Designing a minibinder against a bacterial DUF1905 domain-containing protein

Target sequence: MFVFDAELWIWDARRMDTWTFVTLPGDVSDEIRDLATPGAGFGSVKVRAGVGSSRWSTSVFPDKASGCYVLPVKAAIRKKEGVGPGDMIEVTVEVV

Starting binder sequence: SEAERIEDQLIQMAPKLMGMRPSTPAAQRLAKKLKRDGQRLIRDHDLPPLVHVIVTKMVGFAERVIRMQ

Predicted structure:
Amino acid sequence: MFVFDAELWIWDARRMDTWTFVTLPGDVSDEIRDLATPGAGFGSVKVRAGVGSSRWSTSVFPDKASGCYVLPVKAAIRKKEGVGPGDMIEVTVEVV
Amino acid sequence: SEAERIEDQLIQMAPKLMGMRPSTPAAQRLAKKLKRDGQRLIRDHDLPPLVHVIVTKMVGFAERVIRMQ
């Protein structure tokens, strides 16, 4: 179980009609990379994610530019928790 | 938006498929849906670069599962 603060961000502020992400901190990303099963899936890692009262099953994906994993936070979760791009949020991630 | 709705569906299908045995009929049906929906998203929308990479990898994964039947 990893717990960290992260900023919600979107790739292009002009394109608010796509995924909003958090970037996992470098140390959390390194630990998840060490836990990942080689050859499983397509480089992504299955996780249980948590923000506020919401818990859901999803994946984290490697981002070559940052060297970290990113977690997409879907619209339903953002609406329920009242969060959006630019907000600092507390995130929980558990590799499953 | 329609694109974000489809993207959110893909995010749910991919981890579900990762947890299934590839040769099962359920996994095959899900893999075919994931491939079809991912290819349609790439074809019909102008995706940001990171999203495009992720969806392309999801499609590739689905294709590998289809080959495992």

All structures and binding outcomes here are computed predictions, not experimental measurements.

We begin with Glu7→Trp in helix 1 of the binder. The predicted outcome for binding is an improvement. The glutamate hydrogen-bonds to target Thr18 and Trp19, whereas the tryptophan lies against target Trp19 and Pro72. Covering this nonpolar patch with a ring appears to be worth more than the lost hydrogen bonds. This variant becomes the current lead.

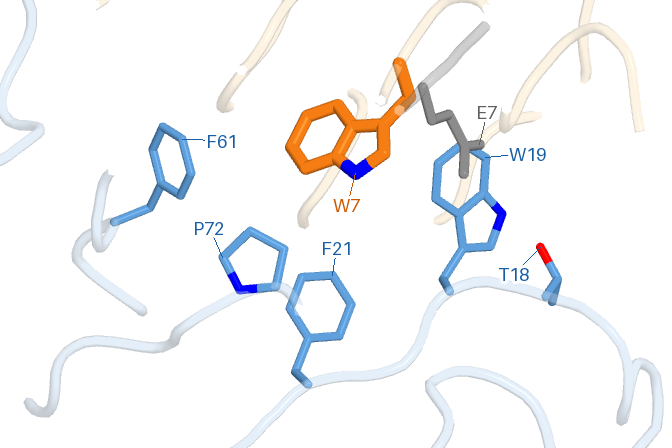
Glu7→Trp, with the old side chain in gray, the new one in orange, and target residues including Thr18, Trp19 and Pro72 in blue. The close-ups each come from a single predicted structure, whose polar contacts are dashed; the description keeps to bonds found in a majority of the models.

The Met18→Glu variant, also in helix 1, is predicted to bind about as strongly as the current lead. Methionine touches target Gly41 and Lys46; glutamate leaves Lys46 and hydrogen-bonds to the backbone of target Gly41 and Phe42. The new bonds may only repay the cost of taking a charge out of water. Met18 stays.

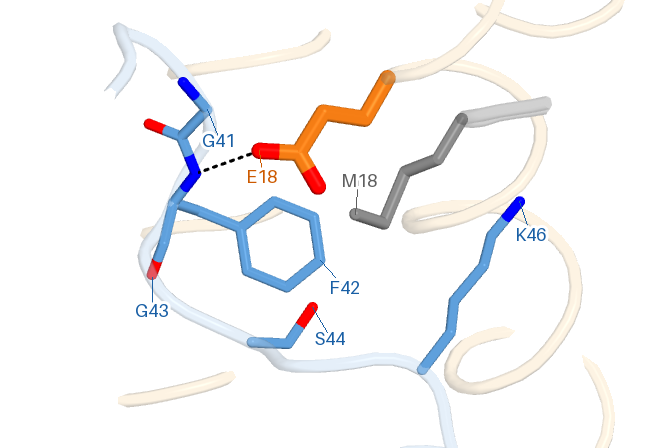
Met18→Glu beside target Gly41, Phe42 and Lys46.

Trp7→Phe with Met18→Arg, when compared with the current lead, produces tighter modelled binding. The smaller ring still meets target Trp19 and Pro72, while the arginine only grazes target Gly41, Ser44 and Lys46. Elsewhere, binder Asp8 gains a salt bridge to target Lys74, and binder Glu4 a hydrogen bond to the backbone of target Trp19. Neither mutation can be credited alone, and both are carried forward.

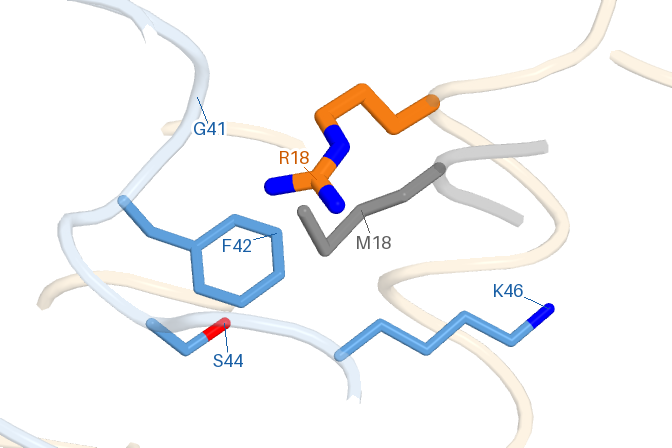
Met18→Arg near target Gly41, Ser44 and Lys46.

Leu50→Lys, in helix 3, is predicted to strongly disfavor complex formation. The leucine rests against target Phe21 and Asp63, and with lysine there the binder cannot be placed reliably. A charge is plausibly unwelcome beside the aromatic ring, even with an aspartate nearby. Leu50 is kept.

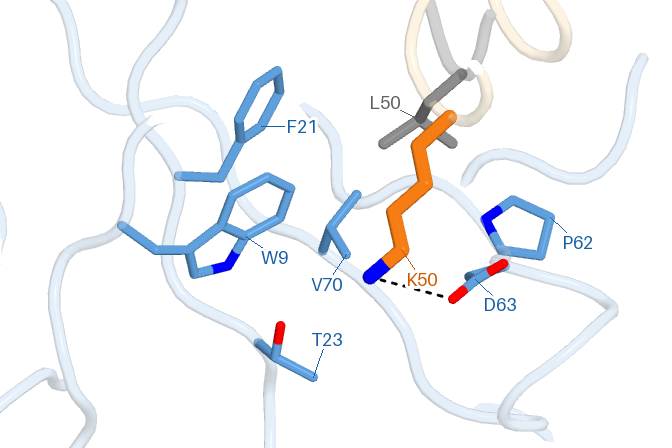
Leu50→Lys among target Trp9, Phe21, Asp63 and Val70.

Predicted affinity after Asp8→Lys is sharply reduced. Again no reliable arrangement of the complex emerges. The aspartate pairs with target Lys74, so reversing its charge probably turns attraction into repulsion. The current lead stands.

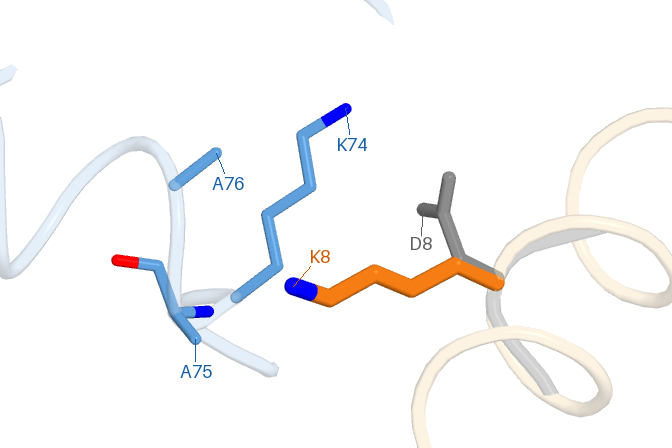
Asp8→Lys, overlaid on the earlier design's pose, near target Lys74, Ala75 and Ala76.

Per the model, Pro15→Ala probably boosts affinity for the target. Both residues touch target Lys46, and binder Arg18 now settles against target Gly41. So small a change in contacts explains little, but alanine may steady helix 1 by supplying the backbone hydrogen bond that proline cannot donate. Ala15 joins the current lead.

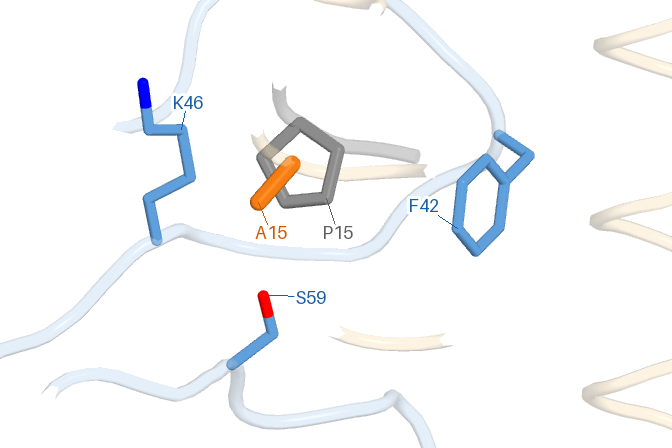
Pro15→Ala with target Phe42, Lys46 and Ser59.

The next mutation is Phe7→Trp, and the predicted outcome is essentially no change. Tryptophan reaches target Phe61 as well as Trp19 and Pro72, but the salt bridge from binder Asp8 to target Lys74 disappears. Gain and loss may cancel, and Phe7 remains.

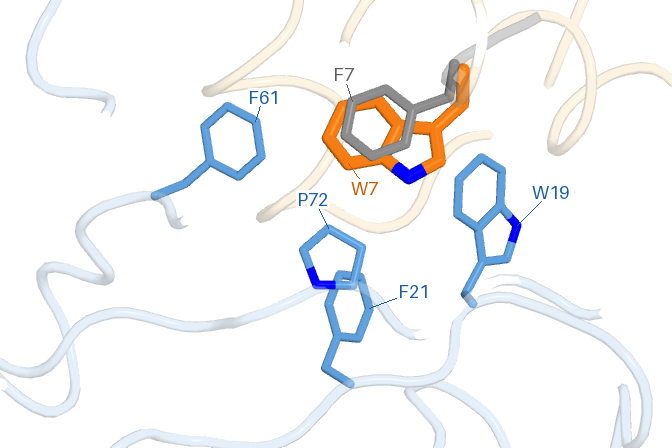
Phe7→Trp among target Trp19, Phe21, Phe61 and Pro72.

The variant with Ser1→His and Glu4→Leu seems, in the model, to bind far less strongly than the current lead. At the binder's N-terminus, histidine gains a hydrogen bond to target Asp17. Leucine stays against target Thr18 and Trp19 but cannot reproduce the glutamate's hydrogen bonds to them. That loss is a plausible cause, though the two mutations are not separated. Neither is kept.

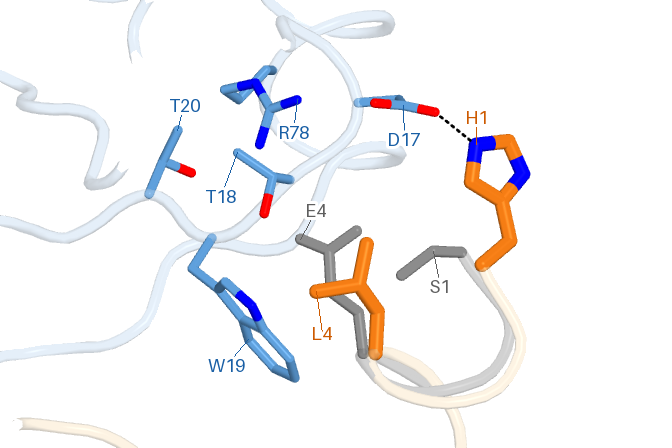
Glu4→Leu and Ser1→His near target Asp17, Thr18 and Trp19.

Together, Glu4→Asp, Phe7→Gly and Leu50→Pro produce much looser predicted binding than the current lead. The shorter aspartate loses the hydrogen bonds to target Thr18 and Trp19, glycine offers no ring to target Trp19 and Pro72, and proline gives up target Trp11 and Phe21 while reaching Val70. The binder also shifts on the target. Glycine and proline can both weaken helices, so there are several possible causes. All three mutations are discarded.

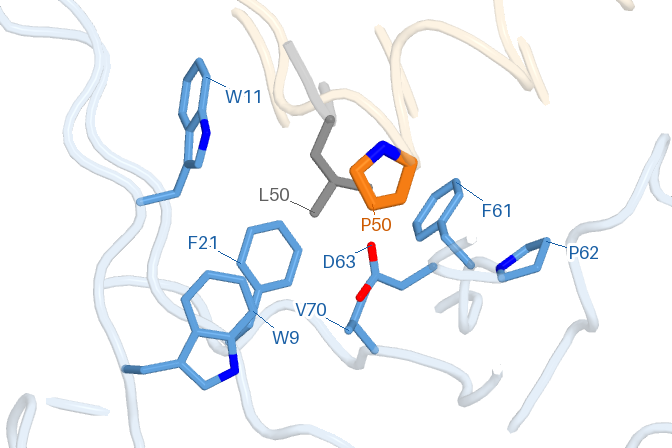
Leu50→Pro with target Trp11, Phe21, Asp63 and Val70.

Combining Ile11→Val, Gln12→Asp and Pro49→Asn is expected to heavily disfavor complex formation. Valine keeps target Phe61 but loses Thr58, and asparagine only brushes target Trp11, where the proline sat. Binder Asp12 trades a hydrogen bond to the backbone of target Ser57 for a salt bridge to target Lys74, which binder Asp8 loses. The bridge therefore seems merely relocated while nonpolar packing thins. The current lead is retained.

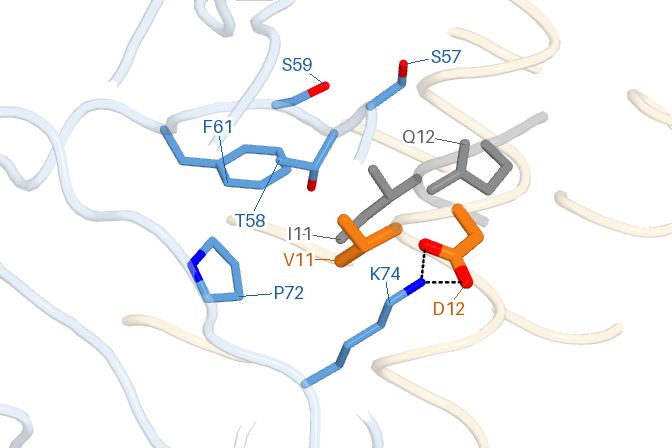
Ile11→Val and Gln12→Asp near target Ser57, Thr58, Phe61 and Lys74.

Computed affinity after Phe7→Trp, Arg18→Met and Glu63→Lys is improved. Tryptophan adds contact with target Phe61, and methionine exchanges arginine's hydrogen bonds to target Ser44 for packing against target Lys46. Binder position 63, in helix 3, makes no lasting contact with either side chain, so any effect there is presumably indirect. Since Phe7→Trp alone was neutral, the gain appears to need at least one of the other mutations, but the contacts do not reveal which. All three enter the current lead.

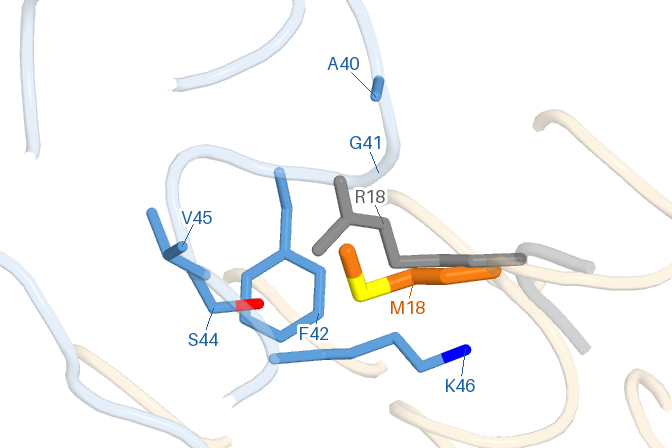
Arg18→Met beside target Gly41, Ser44 and Lys46.

Per the model, Ala14→Leu, Ala15→Ile and Leu50→Gln together probably lower affinity. The larger helix 1 residues touch more of the target, leucine adding Phe61 and isoleucine the strand from Ser57 to Ser59. The glutamine hydrogen-bonds to target Asp63 but leaves target Phe21. Losing that nonpolar contact may outweigh the additions, or the extra bulk may itself fit poorly. None is adopted.

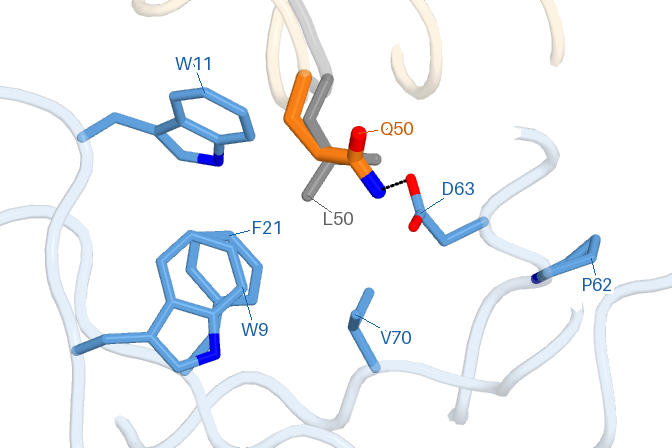
Leu50→Gln among target Trp11, Phe21 and Asp63.

A mutation is made in helix 3, Met58→Phe, and the predicted outcome is a steep decline. Both side chains lie against target Phe42 and Phe61, so the contacts do not explain it. Perhaps flexible methionine fits a space that a rigid ring cannot. Met58 stays.

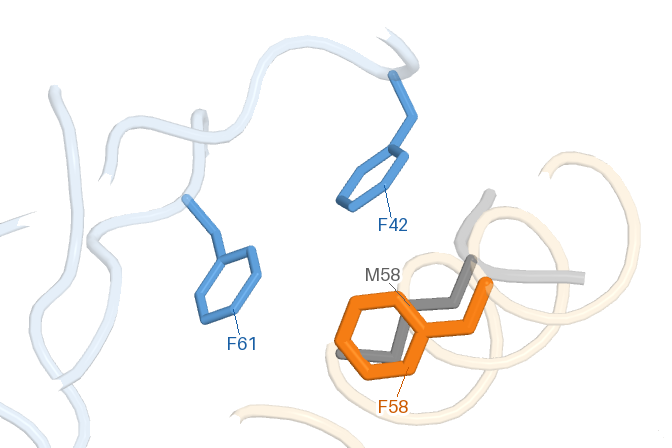
Met58→Phe with target Phe42 and Phe61.

The Asp46→Phe variant is predicted to bind less strongly than the current lead. From the loop before helix 3, the aspartate just reaches target Arg15, while phenylalanine finds no stable partner. Target Phe21 also loses binder Leu50 and gains binder Trp7. The mutation may disturb the loop and the seating of the helix after it, and it is not kept.

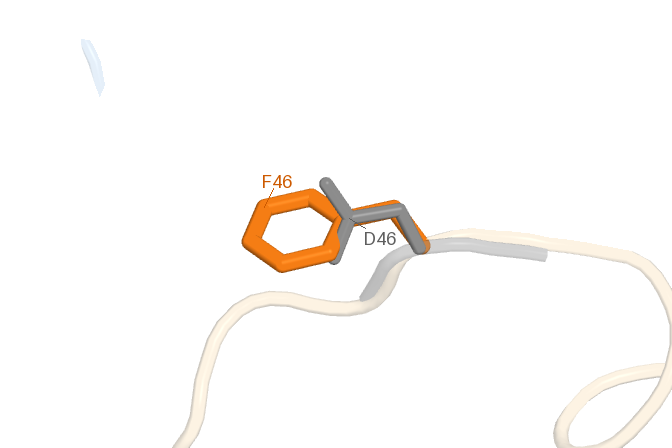
Asp46→Phe, with no target residue close enough to be drawn.

Trp7→Phe, Ala15→Lys and Met18→Glu, compared with the current lead, produce much looser modelled binding. Phenylalanine loses target Phe61, although glutamate forms a salt bridge with target Lys46 and binder Asp8 regains its bridge to target Lys74. The new lysine lies against target Lys46 and Thr58, bringing like charges together. Binder Phe7 and Glu18 were each tolerated earlier, which casts suspicion on Lys15 without isolating it. The variant is dropped.

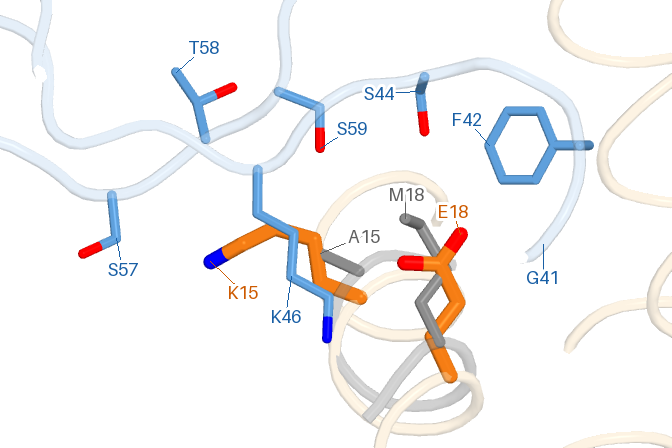
Met18→Glu and Ala15→Lys near target Gly41, Lys46 and Thr58.

Met18→Gln is expected to leave complex formation about the same. Glutamine keeps target Gly41 and swaps contact with target Lys46 for a hydrogen bond to target Ser44, apparently an even trade. Met18 remains.

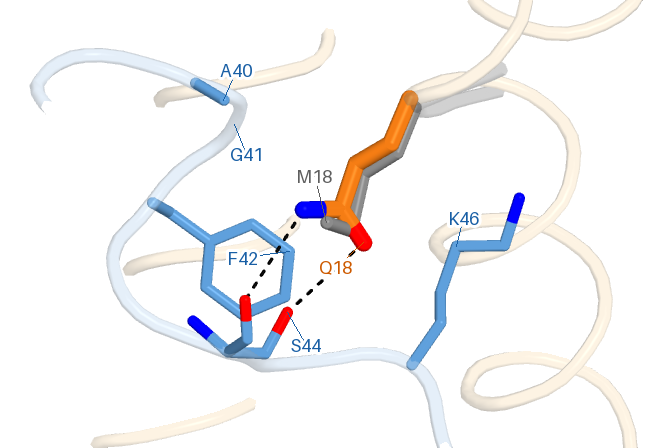
Met18→Gln beside target Gly41, Ser44 and Lys46.

The best design overall carries Glu7→Trp, Pro15→Ala and Glu63→Lys, with position 18 back at its original methionine. It is predicted to bind far better than the starting design, through a confidently modelled interface.

Its sequence is: SEAERIWDQLIQMAAKLMGMRPSTPAAQRLAKKLKRDGQRLIRDHDLPPLVHVIVTKMVGFAKRVIRMQ

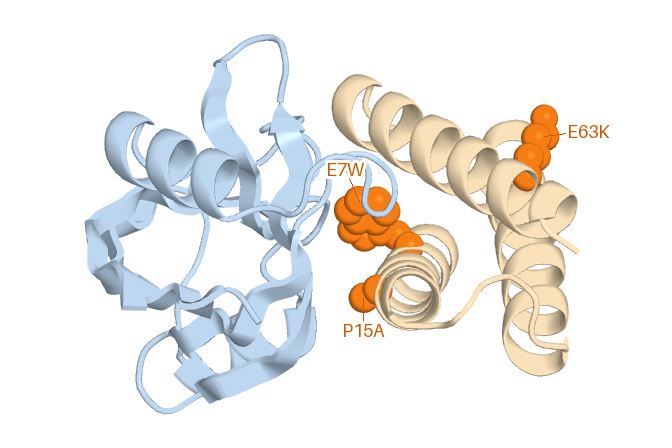
The whole final complex, with the target in pale blue, the binder in pale orange, and side chains that differ from the start as orange spheres.

The predictions favor a binder that covers this target's aromatic residues with well-fitted nonpolar side chains. In helix 1, that means tryptophan or phenylalanine at position 7 against target Trp19 and Pro72, isoleucine at 11 against target Phe61, and a small, helix-friendly alanine at 15. In helix 3, the best design keeps proline at 49 on target Trp11, leucine at 50 on target Trp11 and Phe21, and methionine at 58 on target Phe42 and Phe61. Around this core, the predictions favor glutamate at 4, hydrogen-bonded to target Thr18 and the Trp19 backbone, and aspartate at 8 near target Lys74. Binder position 18 is more forgiving and accepts several long side chains.

The clearest things to avoid in the binder are lysine at 8 or 50 and phenylalanine at 46 or 58. Shorter side chains at 4, 7 and 11 and bulky ones at 15 are also suspect when they remove key contacts or crowd the interface, though they fare poorly only in combined mutations. An added hydrogen bond or salt bridge is not enough by itself to raise predicted affinity.